# Mutations in a nanobody designed against a PepSY domain-containing protein

Target, a PepSY domain-containing protein from Alteromonadales: MRTLLFTMVLLSSFISSYSLAHSSHGHMNDNAAISVVIKSAKQMTFKDFGYAVGQLPESWKNITVADVTVFSVTGGVYIVSATNAEDKKTLYFQIADDGEVMAVSESSTFK

Starting nanobody (VHH), numbered sequentially along the chain: EVQLVESGGGLVEAGGSLRLSCVASGLTFDDYNMAWFRQVPGQEREFVSHIRVDGDTTYYADSVKGRFTISRDNAKNAMYLQMNELKPDDTAVYYCAAIGAEFLYARLPGLYDFWGQGTQVTVSS

Here is the predicted structure of the unmutated complex.
Amino acid sequence: MRTLLFTMVLLSSFISSYSLAHSSHGHMNDNAAISVVIKSAKQMTFKDFGYAVGQLPESWKNITVADVTVFSVTGGVYIVSATNAEDKKTLYFQIADDGEVMAVSESSTFK
Amino acid sequence: EVQLVESGGGLVEAGGSLRLSCVASGLTFDDYNMAWFRQVPGQEREFVSHIRVDGDTTYYADSVKGRFTISRDNAKNAMYLQMNELKPDDTAVYYCAAIGAEFLYARLPGLYDFWGQGTQVTVSS
Repeated sequence: MRTLLFTMVLLSSFISSYSLAHSSHGHMNDNAAISVVIKSAKQMTFKDFGYAVGQLPESWKNITVADVTVFSVTGGVYIVSATNAEDKKTLYFQIADDGEVMAVSESSTFK
Repeated sequence: EVQLVESGGGLVEAGGSLRLSCVASGLTFDDYNMAWFRQVPGQEREFVSHIRVDGDTTYYADSVKGRFTISRDNAKNAMYLQMNELKPDDTAVYYCAAIGAEFLYARLPGLYDFWGQGTQVTVSS
């Protein structure tokens, strides 16, 4: 039941070979990781998404590819930064190889 | 020394309720986001719920949404987990954990700095 569906990151040529997947496998690439971050940041601005999400200011809906950078990749795990110039903040997203966001931090250091 | 001490575990019939408590000492509680994890022997620790320092921003695993409610009382250095509609699959050792408030969200046990010793919850069918 915890199978992850990797549909939100379909813009790479490698990802298309996995469009059948009912379970996610690790096929993250830079463009997919960036897309996950843009979507996740936008979702975190919604007050009624899930339970008590929505801690980010509305300006986070406006971040684009230009604001998002793959910070590191280790063992298939992406750390991706998103910088919001209006908010003057940078957030770091830790993304598993199946596209699930595992952590969001104000610090670039993950243990 | 930082200590996190869980309490409130026990044996309960399916459909019943329990309230877990976690009391922290040796840290500035208002600098930490808090979480509950659970573990069945032979399995990795599983994320249950996370609450930020504001006491209002919460996250839940899909398996417990709508049944469990996390809360905290910063004046008492305490965090709680109200568990309703308990199922046999909720049987586990429940752990309290703390992570720096710079982590807006974290599901991986390895990111957490401090851990309690755990309290057993057993749900009979």

All structures and effects on binding described here were computed, not measured.

## 1. p.Leu111Thr

The p.Leu111Thr mutation in CDR3 was predicted to be neutral. Leucine had rested against target Phe110 and hydrogen-bonded through its backbone to target Lys111, whereas threonine only grazed Lys111. Those contacts appeared dispensable, and the starting design remained the parent.

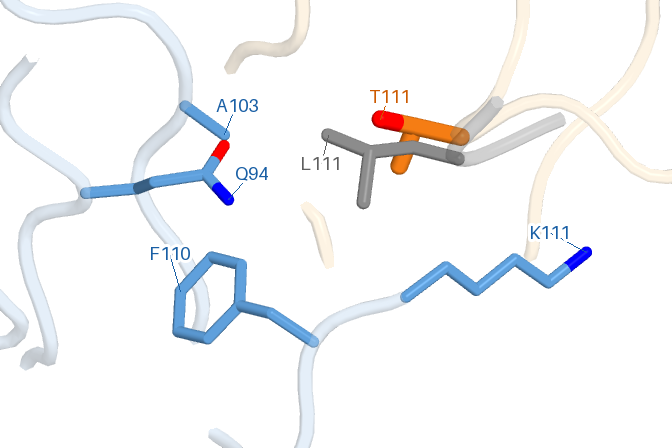
The p.Leu111Thr site near target Phe110 and Lys111, with the old side chain gray, the new one orange and target residues blue. Only one of the repeated predictions is pictured each time, with dashes for its possible hydrogen bonds; some don't hold up in repeat predictions, and the text doesn't count them.

## 2. p.Asp54Thr + p.Asp56Gly + p.Leu104Arg + p.Leu108Arg

This mutant ranked far worse than the parent and had no reliable binding pose. In CDR2, Asp54 and Asp56 had made little or no contact. In CDR3, Leu104 had lain against target Leu91, Val104 and Glu106, and Leu108 against target Met102. Placing charged arginines on these largely nonpolar surfaces was a plausible cause, although no mutation was isolated.

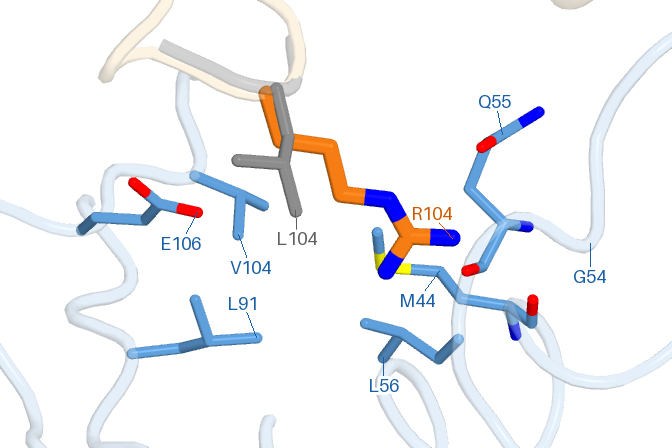
The p.Leu104Arg mutation laid onto the parent's pose, near target Leu91, Val104 and Glu106.

## 3. p.Tyr105Leu + p.Ala106Val

Together, these CDR3 mutations were predicted to be strongly deleterious. Tyr105 had covered target Met102 and Val104, with a backbone hydrogen bond to the latter, while Ala106 had brushed target Met102 and Ala103. The mutant could not be placed with confidence. Leucine may have covered this strand less well than a flat ring, or the branched valine may have crowded the loop.

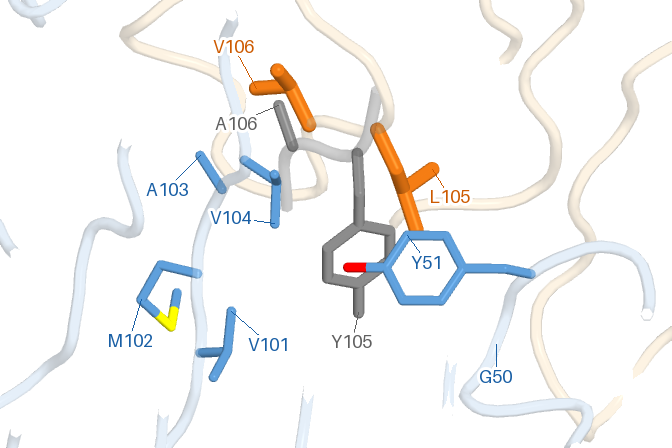
The p.Tyr105Leu + p.Ala106Val sites beside target Met102, Ala103 and Val104.

## 4. p.Thr57Lys

With p.Thr57Lys in CDR2, the nanobody was predicted to bind more tightly, and this mutant became the parent. Threonine had only skimmed target Ala52 and Gln55, but the longer lysine lay against Gln55. Binder Arg52 also gained hydrogen bonds to Gln55, including its backbone, while binder Tyr59 left target Val53. The benefit may have come from lysine's reach or from the accompanying adjustment of CDR2.

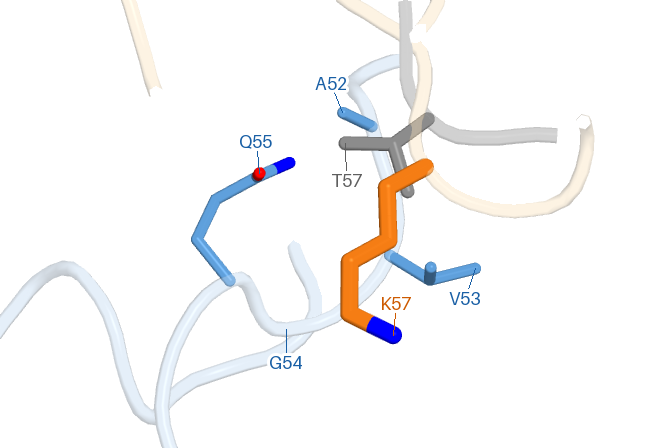
The p.Thr57Lys site beside target Ala52, Val53 and Gln55.

## 5. p.Phe103Leu + p.Arg107Tyr

This CDR3 mutant was predicted to bind much more weakly, and no dependable pose emerged. Phe103 had sat against target Ala103, Ser105 and Phe110, a patch that leucine would probably fill less completely. Arg107 had formed a backbone hydrogen bond with target Met102. Tyrosine could in principle keep that bond, but would remove a positive charge near target Glu100. Either change could have been responsible.

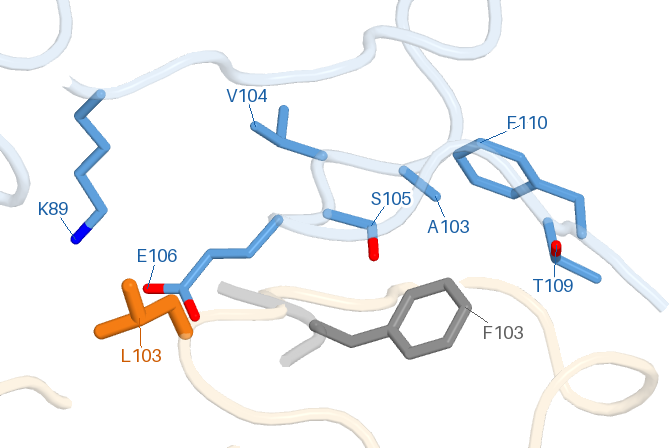
The p.Phe103Leu mutation laid onto the parent's pose, near target Ala103, Ser105 and Phe110.

## 6. p.Arg52Ser

The p.Arg52Ser mutant ranked about level with the parent, which was kept. The short serine in CDR2 lost arginine's hydrogen bonds to target Gln55 and formed no lasting replacement. Those bonds therefore seemed to contribute little, and were unlikely to explain the gain from p.Thr57Lys.

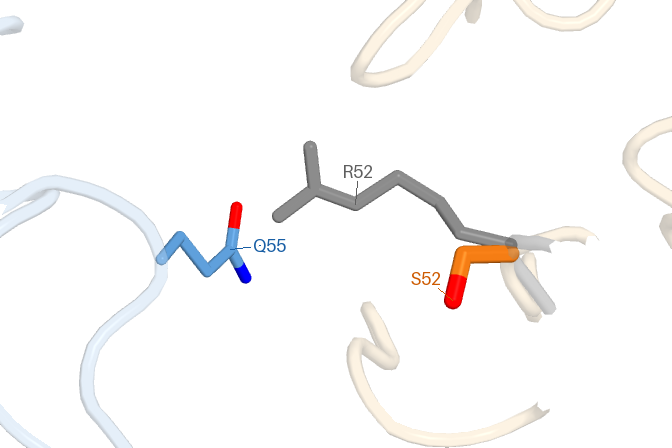
The p.Arg52Ser site opposite target Gln55.

## 7. p.Arg52Leu + p.Tyr105Asp

A strongly deleterious effect was predicted for this pair, which left the binding pose uncertain. Arg52 had hydrogen-bonded to target Gln55, and Tyr105 had covered target Met102, Ala103 and Val104. Because mutant 6 had tolerated the loss of Arg52, the likelier cause was a small, charged aspartate replacing the ring on a hydrophobic surface.

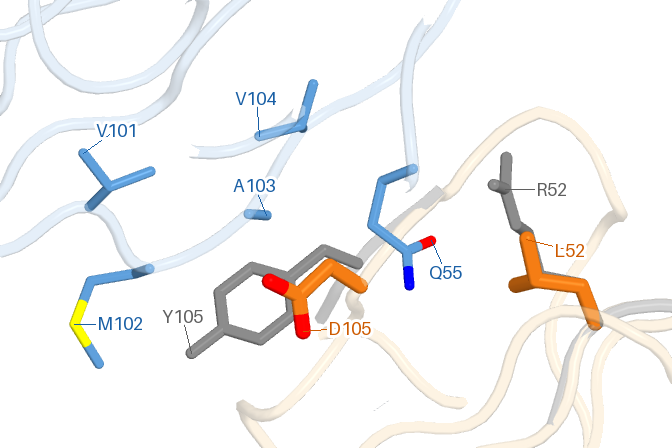
The p.Arg52Leu + p.Tyr105Asp mutations laid onto the parent's pose, with target Gln55, Met102, Ala103 and Val104.

## 8. p.Tyr59Phe

No appreciable change in binding was predicted for p.Tyr59Phe, and it was not carried forward. Tyrosine at this CDR2 position had been in marginal contact with target Gln55, and phenylalanine settled more fully against it. Neither the hydroxyl nor the closer fit appeared to matter much.

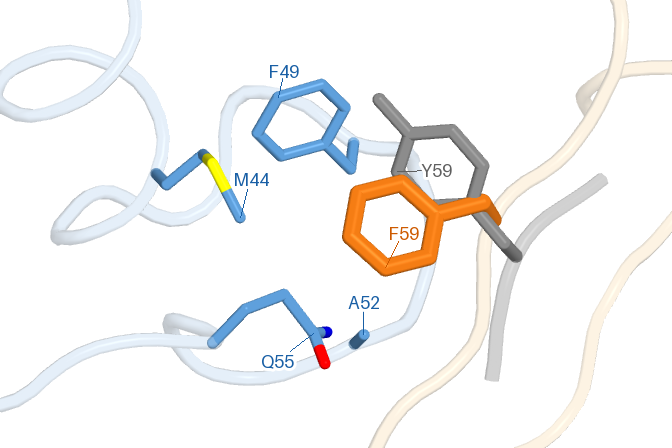
The p.Tyr59Phe site near target Ala52 and Gln55.

## 9. p.Asp56Phe + p.Tyr105Phe

This mutant ranked better and replaced the parent. Position 56 stayed peripheral, brushing target Ala52 instead of Val53. Phe105 kept the contacts with target Ala103 and Val104, including the backbone bond, and exchanged target Met102 for Met44 and Val101.

Binder Leu104 also moved from target Glu106 toward Met44 and Leu56, and binder Arg52 lost its bond to the backbone of target Gln55. Removing the tyrosine hydroxyl may have let CDR3 settle into more hydrophobic surroundings, but the mutations were not tested separately.

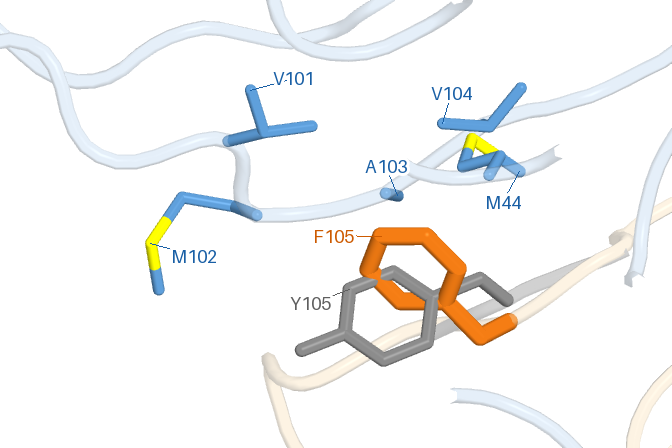
The p.Tyr105Phe site among target Met44, Val101, Ala103 and Val104.

## 10. p.Phe56Trp + p.Lys57Arg + p.Leu104Ala + p.Asp113Glu

The combination was predicted to bind far more weakly and yielded no trustworthy pose. Phe56 had been peripheral, Lys57 had lain along target Val53 and Gln55, and Asp113 had formed a salt bridge with target Lys111. Their replacements were chemically conservative. The leading suspect was therefore p.Leu104Ala, which removed most of a side chain nestled among target Met44, Leu56, Leu91 and Val104.

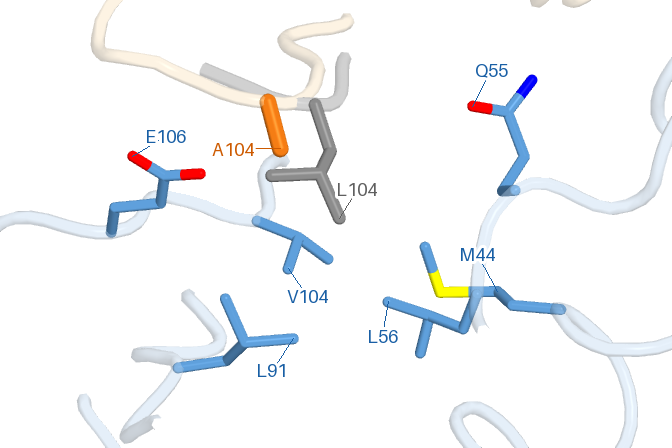
The p.Leu104Ala mutation laid onto the parent's pose, among target Met44, Leu56, Leu91 and Val104.

## 11. p.Phe105Pro + p.Leu108Arg

These mutations ranked far worse than the parent, with no credible complex. Phe105 had supplied both a ring for the hydrophobic patch and a backbone hydrogen bond to target Val104. Proline lacks the ring's aromatic surface and the amide hydrogen, so it probably disrupted both roles. Arginine in place of Leu108, beside target Met102, may have added to the loss.

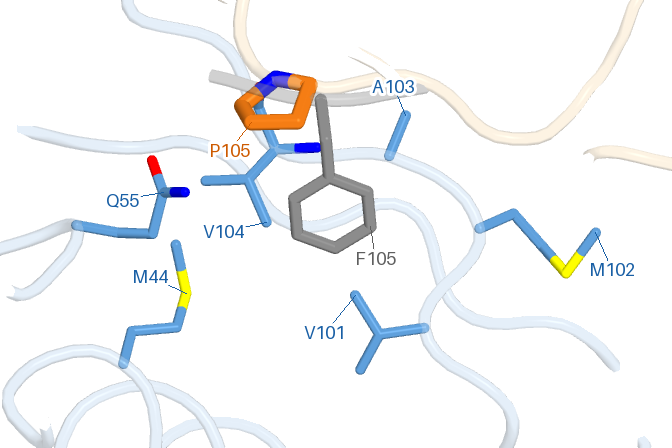
The p.Phe105Pro mutation laid onto the parent's pose, near target Met44, Val101 and Val104.

## 12. p.Glu102Gly + p.Arg107Lys

Much weaker binding was predicted for this CDR3 mutant, whose position on the target was unresolved. The backbone of Glu102 had paired with that of target Glu106. Arg107 had formed a salt bridge with target Glu100 and both leaned on and backbone-bonded to target Met102. Glycine may have loosened the loop, while lysine kept the charge but lacked arginine's broad hydrogen-bonding group.

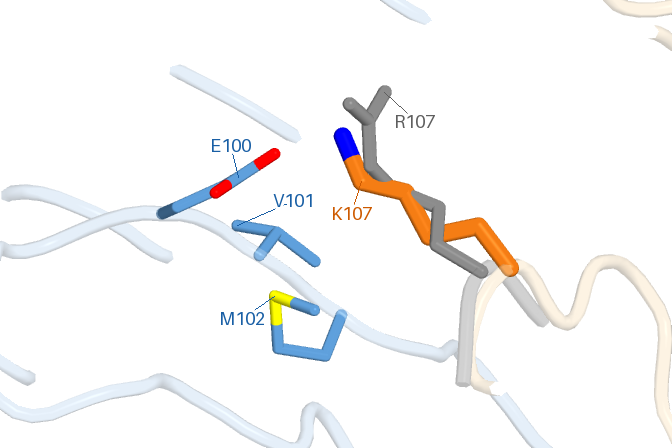
The p.Arg107Lys mutation laid onto the parent's pose, beside target Glu100, Val101 and Met102.

## 13. p.Phe105Trp + p.Tyr112Thr

The pair was predicted to be highly deleterious, and no convincing pose was found. Phe105 had contacted target Met44, Val101, Ala103 and Val104, whereas Tyr112 had only grazed target Lys111. This mutant alone could not distinguish a poor fit of the larger ring from a role for Tyr112 in supporting CDR3.

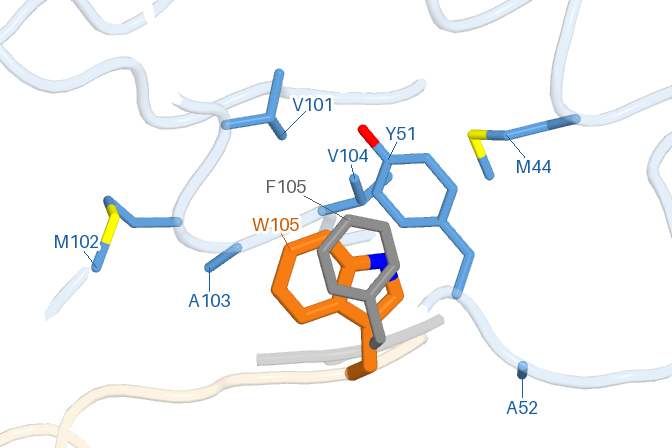
The p.Phe105Trp site near target Met44, Val101, Met102 and Val104.

## 14. p.Gly110Tyr + p.Tyr112Leu

This mutant also ranked far worse and lacked a reliable pose. Both original CDR3 residues had made only glancing contact with target Lys111, so lost contacts did not explain the result. A bulky ring at position 110, or the loss of one at 112, may have altered the loop's shape.

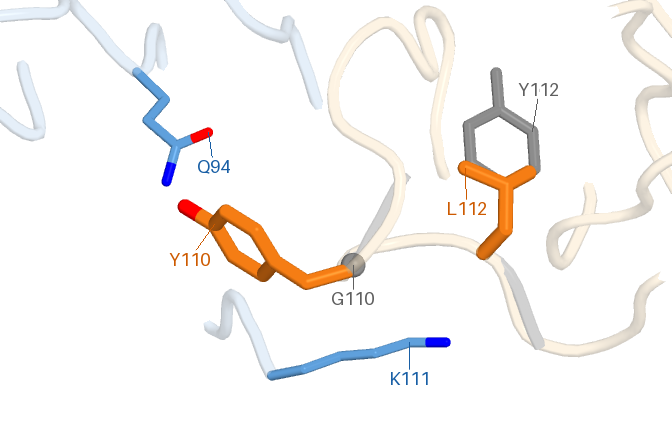
The p.Gly110Tyr + p.Tyr112Leu mutations laid onto the parent's pose, near target Gln94 and Lys111.

## 15. p.Lys57Ser + p.Phe105Trp + p.Leu108Ser + p.Gly110Glu

This combination was predicted to bind more tightly and became the parent. Trp105 spanned target Val101 through Val104 and kept the backbone bond, gaining Met102 but leaving Met44. Ser108 traded leucine's contact with target Met102 for a hydrogen bond to target Gln94. Glu110, like the glycine before it, scarcely reached target Lys111, and Ser57 gave up lysine's contacts.

Elsewhere, binder Glu102 met target Ser107, binder Leu104 shifted from target Met44 and Leu56 back to Glu106, and binder Thr58 lost a backbone bond to target Gln55. No single mutation could be credited. However, tryptophan was accommodated here, which pointed to p.Tyr112Thr as the likelier problem in mutant 13.

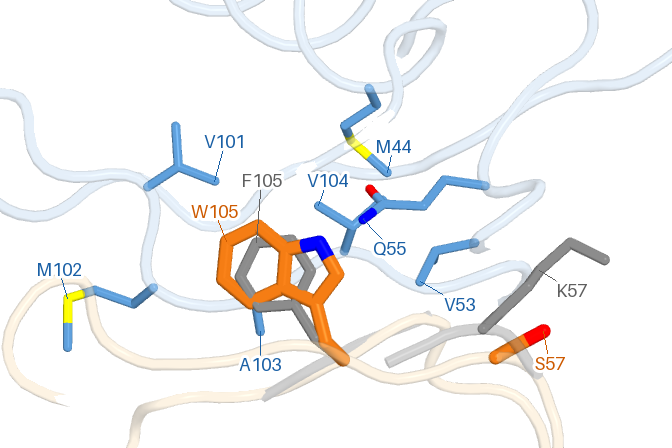
The p.Lys57Ser and p.Phe105Trp sites, with target Val53, Gln55 and Val101 through Val104.

## 16. p.Phe56Asp + p.Ser108Asn

These mutations were predicted to be beneficial and were carried forward. Restoring Asp56 removed faint contacts with target Ala52 and Val53. Asn108 retained the hydrogen bond to target Gln94, lay against target Met102 and added a backbone hydrogen bond to it, while binder Arg107 no longer leaned on that methionine. The longer polar side chain may have served both target residues at once, although a contribution from Asp56 was not excluded.

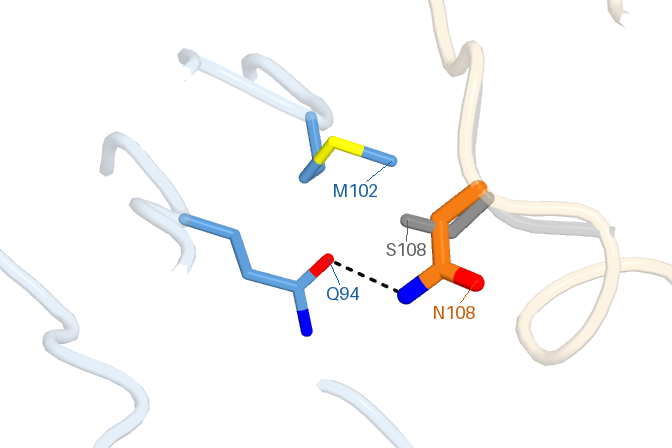
The p.Ser108Asn site beside target Gln94 and Met102.

## 17. p.Arg107Pro + p.Tyr112Phe

This mutant was predicted to bind far more weakly and could not be positioned reliably. Arg107 had formed a salt bridge with target Glu100 and hydrogen bonds to the backbone of target Val101 and Met102. Proline, with neither a charge nor an amide hydrogen, probably dismantled this network. Tyr112, at the edge of target Lys111, lost only its hydroxyl.

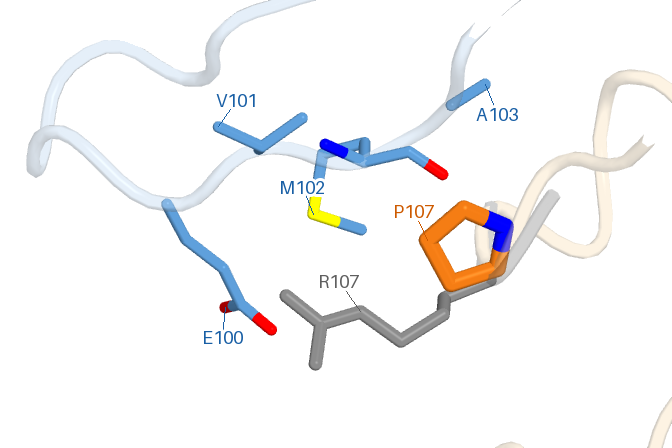
The p.Arg107Pro mutation laid onto the parent's pose, beside target Glu100, Val101 and Met102.

## 18. p.Ala106Leu + p.Leu111Tyr

Enlarging these CDR3 residues was predicted to be strongly deleterious, leaving no well-defined pose. Ala106 had just reached target Met102 and Ala103, and Leu111 had rested on target Phe110 and Lys111. Crowding at either site was possible. Mutant 3 had also enlarged Ala106 and ranked far worse, consistent with limited room there.

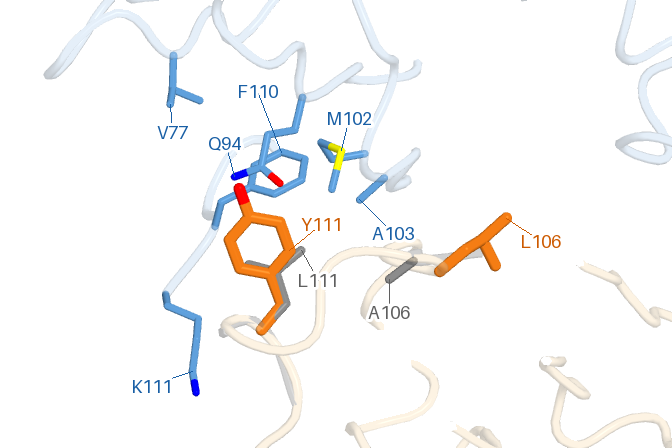
The p.Ala106Leu + p.Leu111Tyr mutations laid onto the parent's pose, near target Met102, Ala103, Phe110 and Lys111.

## Best design and target preferences

Mutant 16 was the best design, ranking far better than the start with a confidently predicted interface. Relative to the start, it carried p.Thr57Ser + p.Tyr105Trp + p.Leu108Asn + p.Gly110Glu.

Final sequence: EVQLVESGGGLVEAGGSLRLSCVASGLTFDDYNMAWFRQVPGQEREFVSHIRVDGDSTYYADSVKGRFTISRDNAKNAMYLQMNELKPDDTAVYYCAAIGAEFLWARNPELYDFWGQGTQVTVSS

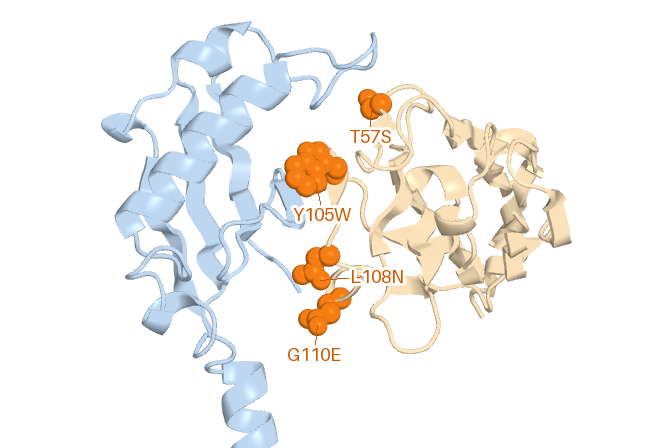
The final complex, with the target pale blue, the binder pale orange and side chains that differ from the start shown as orange spheres.

The predictions favored a CDR3 running along the target from Glu100 to Glu106, held by backbone hydrogen bonds from binder positions 102, 104, 105, 107 and 108. The preferred side chains were phenylalanine at 103 against target Phe110, leucine at 104 against target Leu91 and Val104, and an aromatic ring at 105 over target Met44 and Val101 through Val104.

Around this hydrophobic core, the best model placed Arg107 opposite target Glu100 and Asn108 beside target Gln94. Binder Asp113 and framework Lys65 formed salt bridges with target Lys111 and Asp48, respectively, though neither was tested alone. CDR2 contacts appeared replaceable, and position 111 accepted threonine.

The predictions disfavored mutants with a charged or small residue at 104, a nonaromatic residue at 105, arginine at 108, added bulk at 106, or a replacement for Glu102, Phe103, Arg107 or Tyr112. Each of these changes was made alongside others, so the individual preferences remained inferences.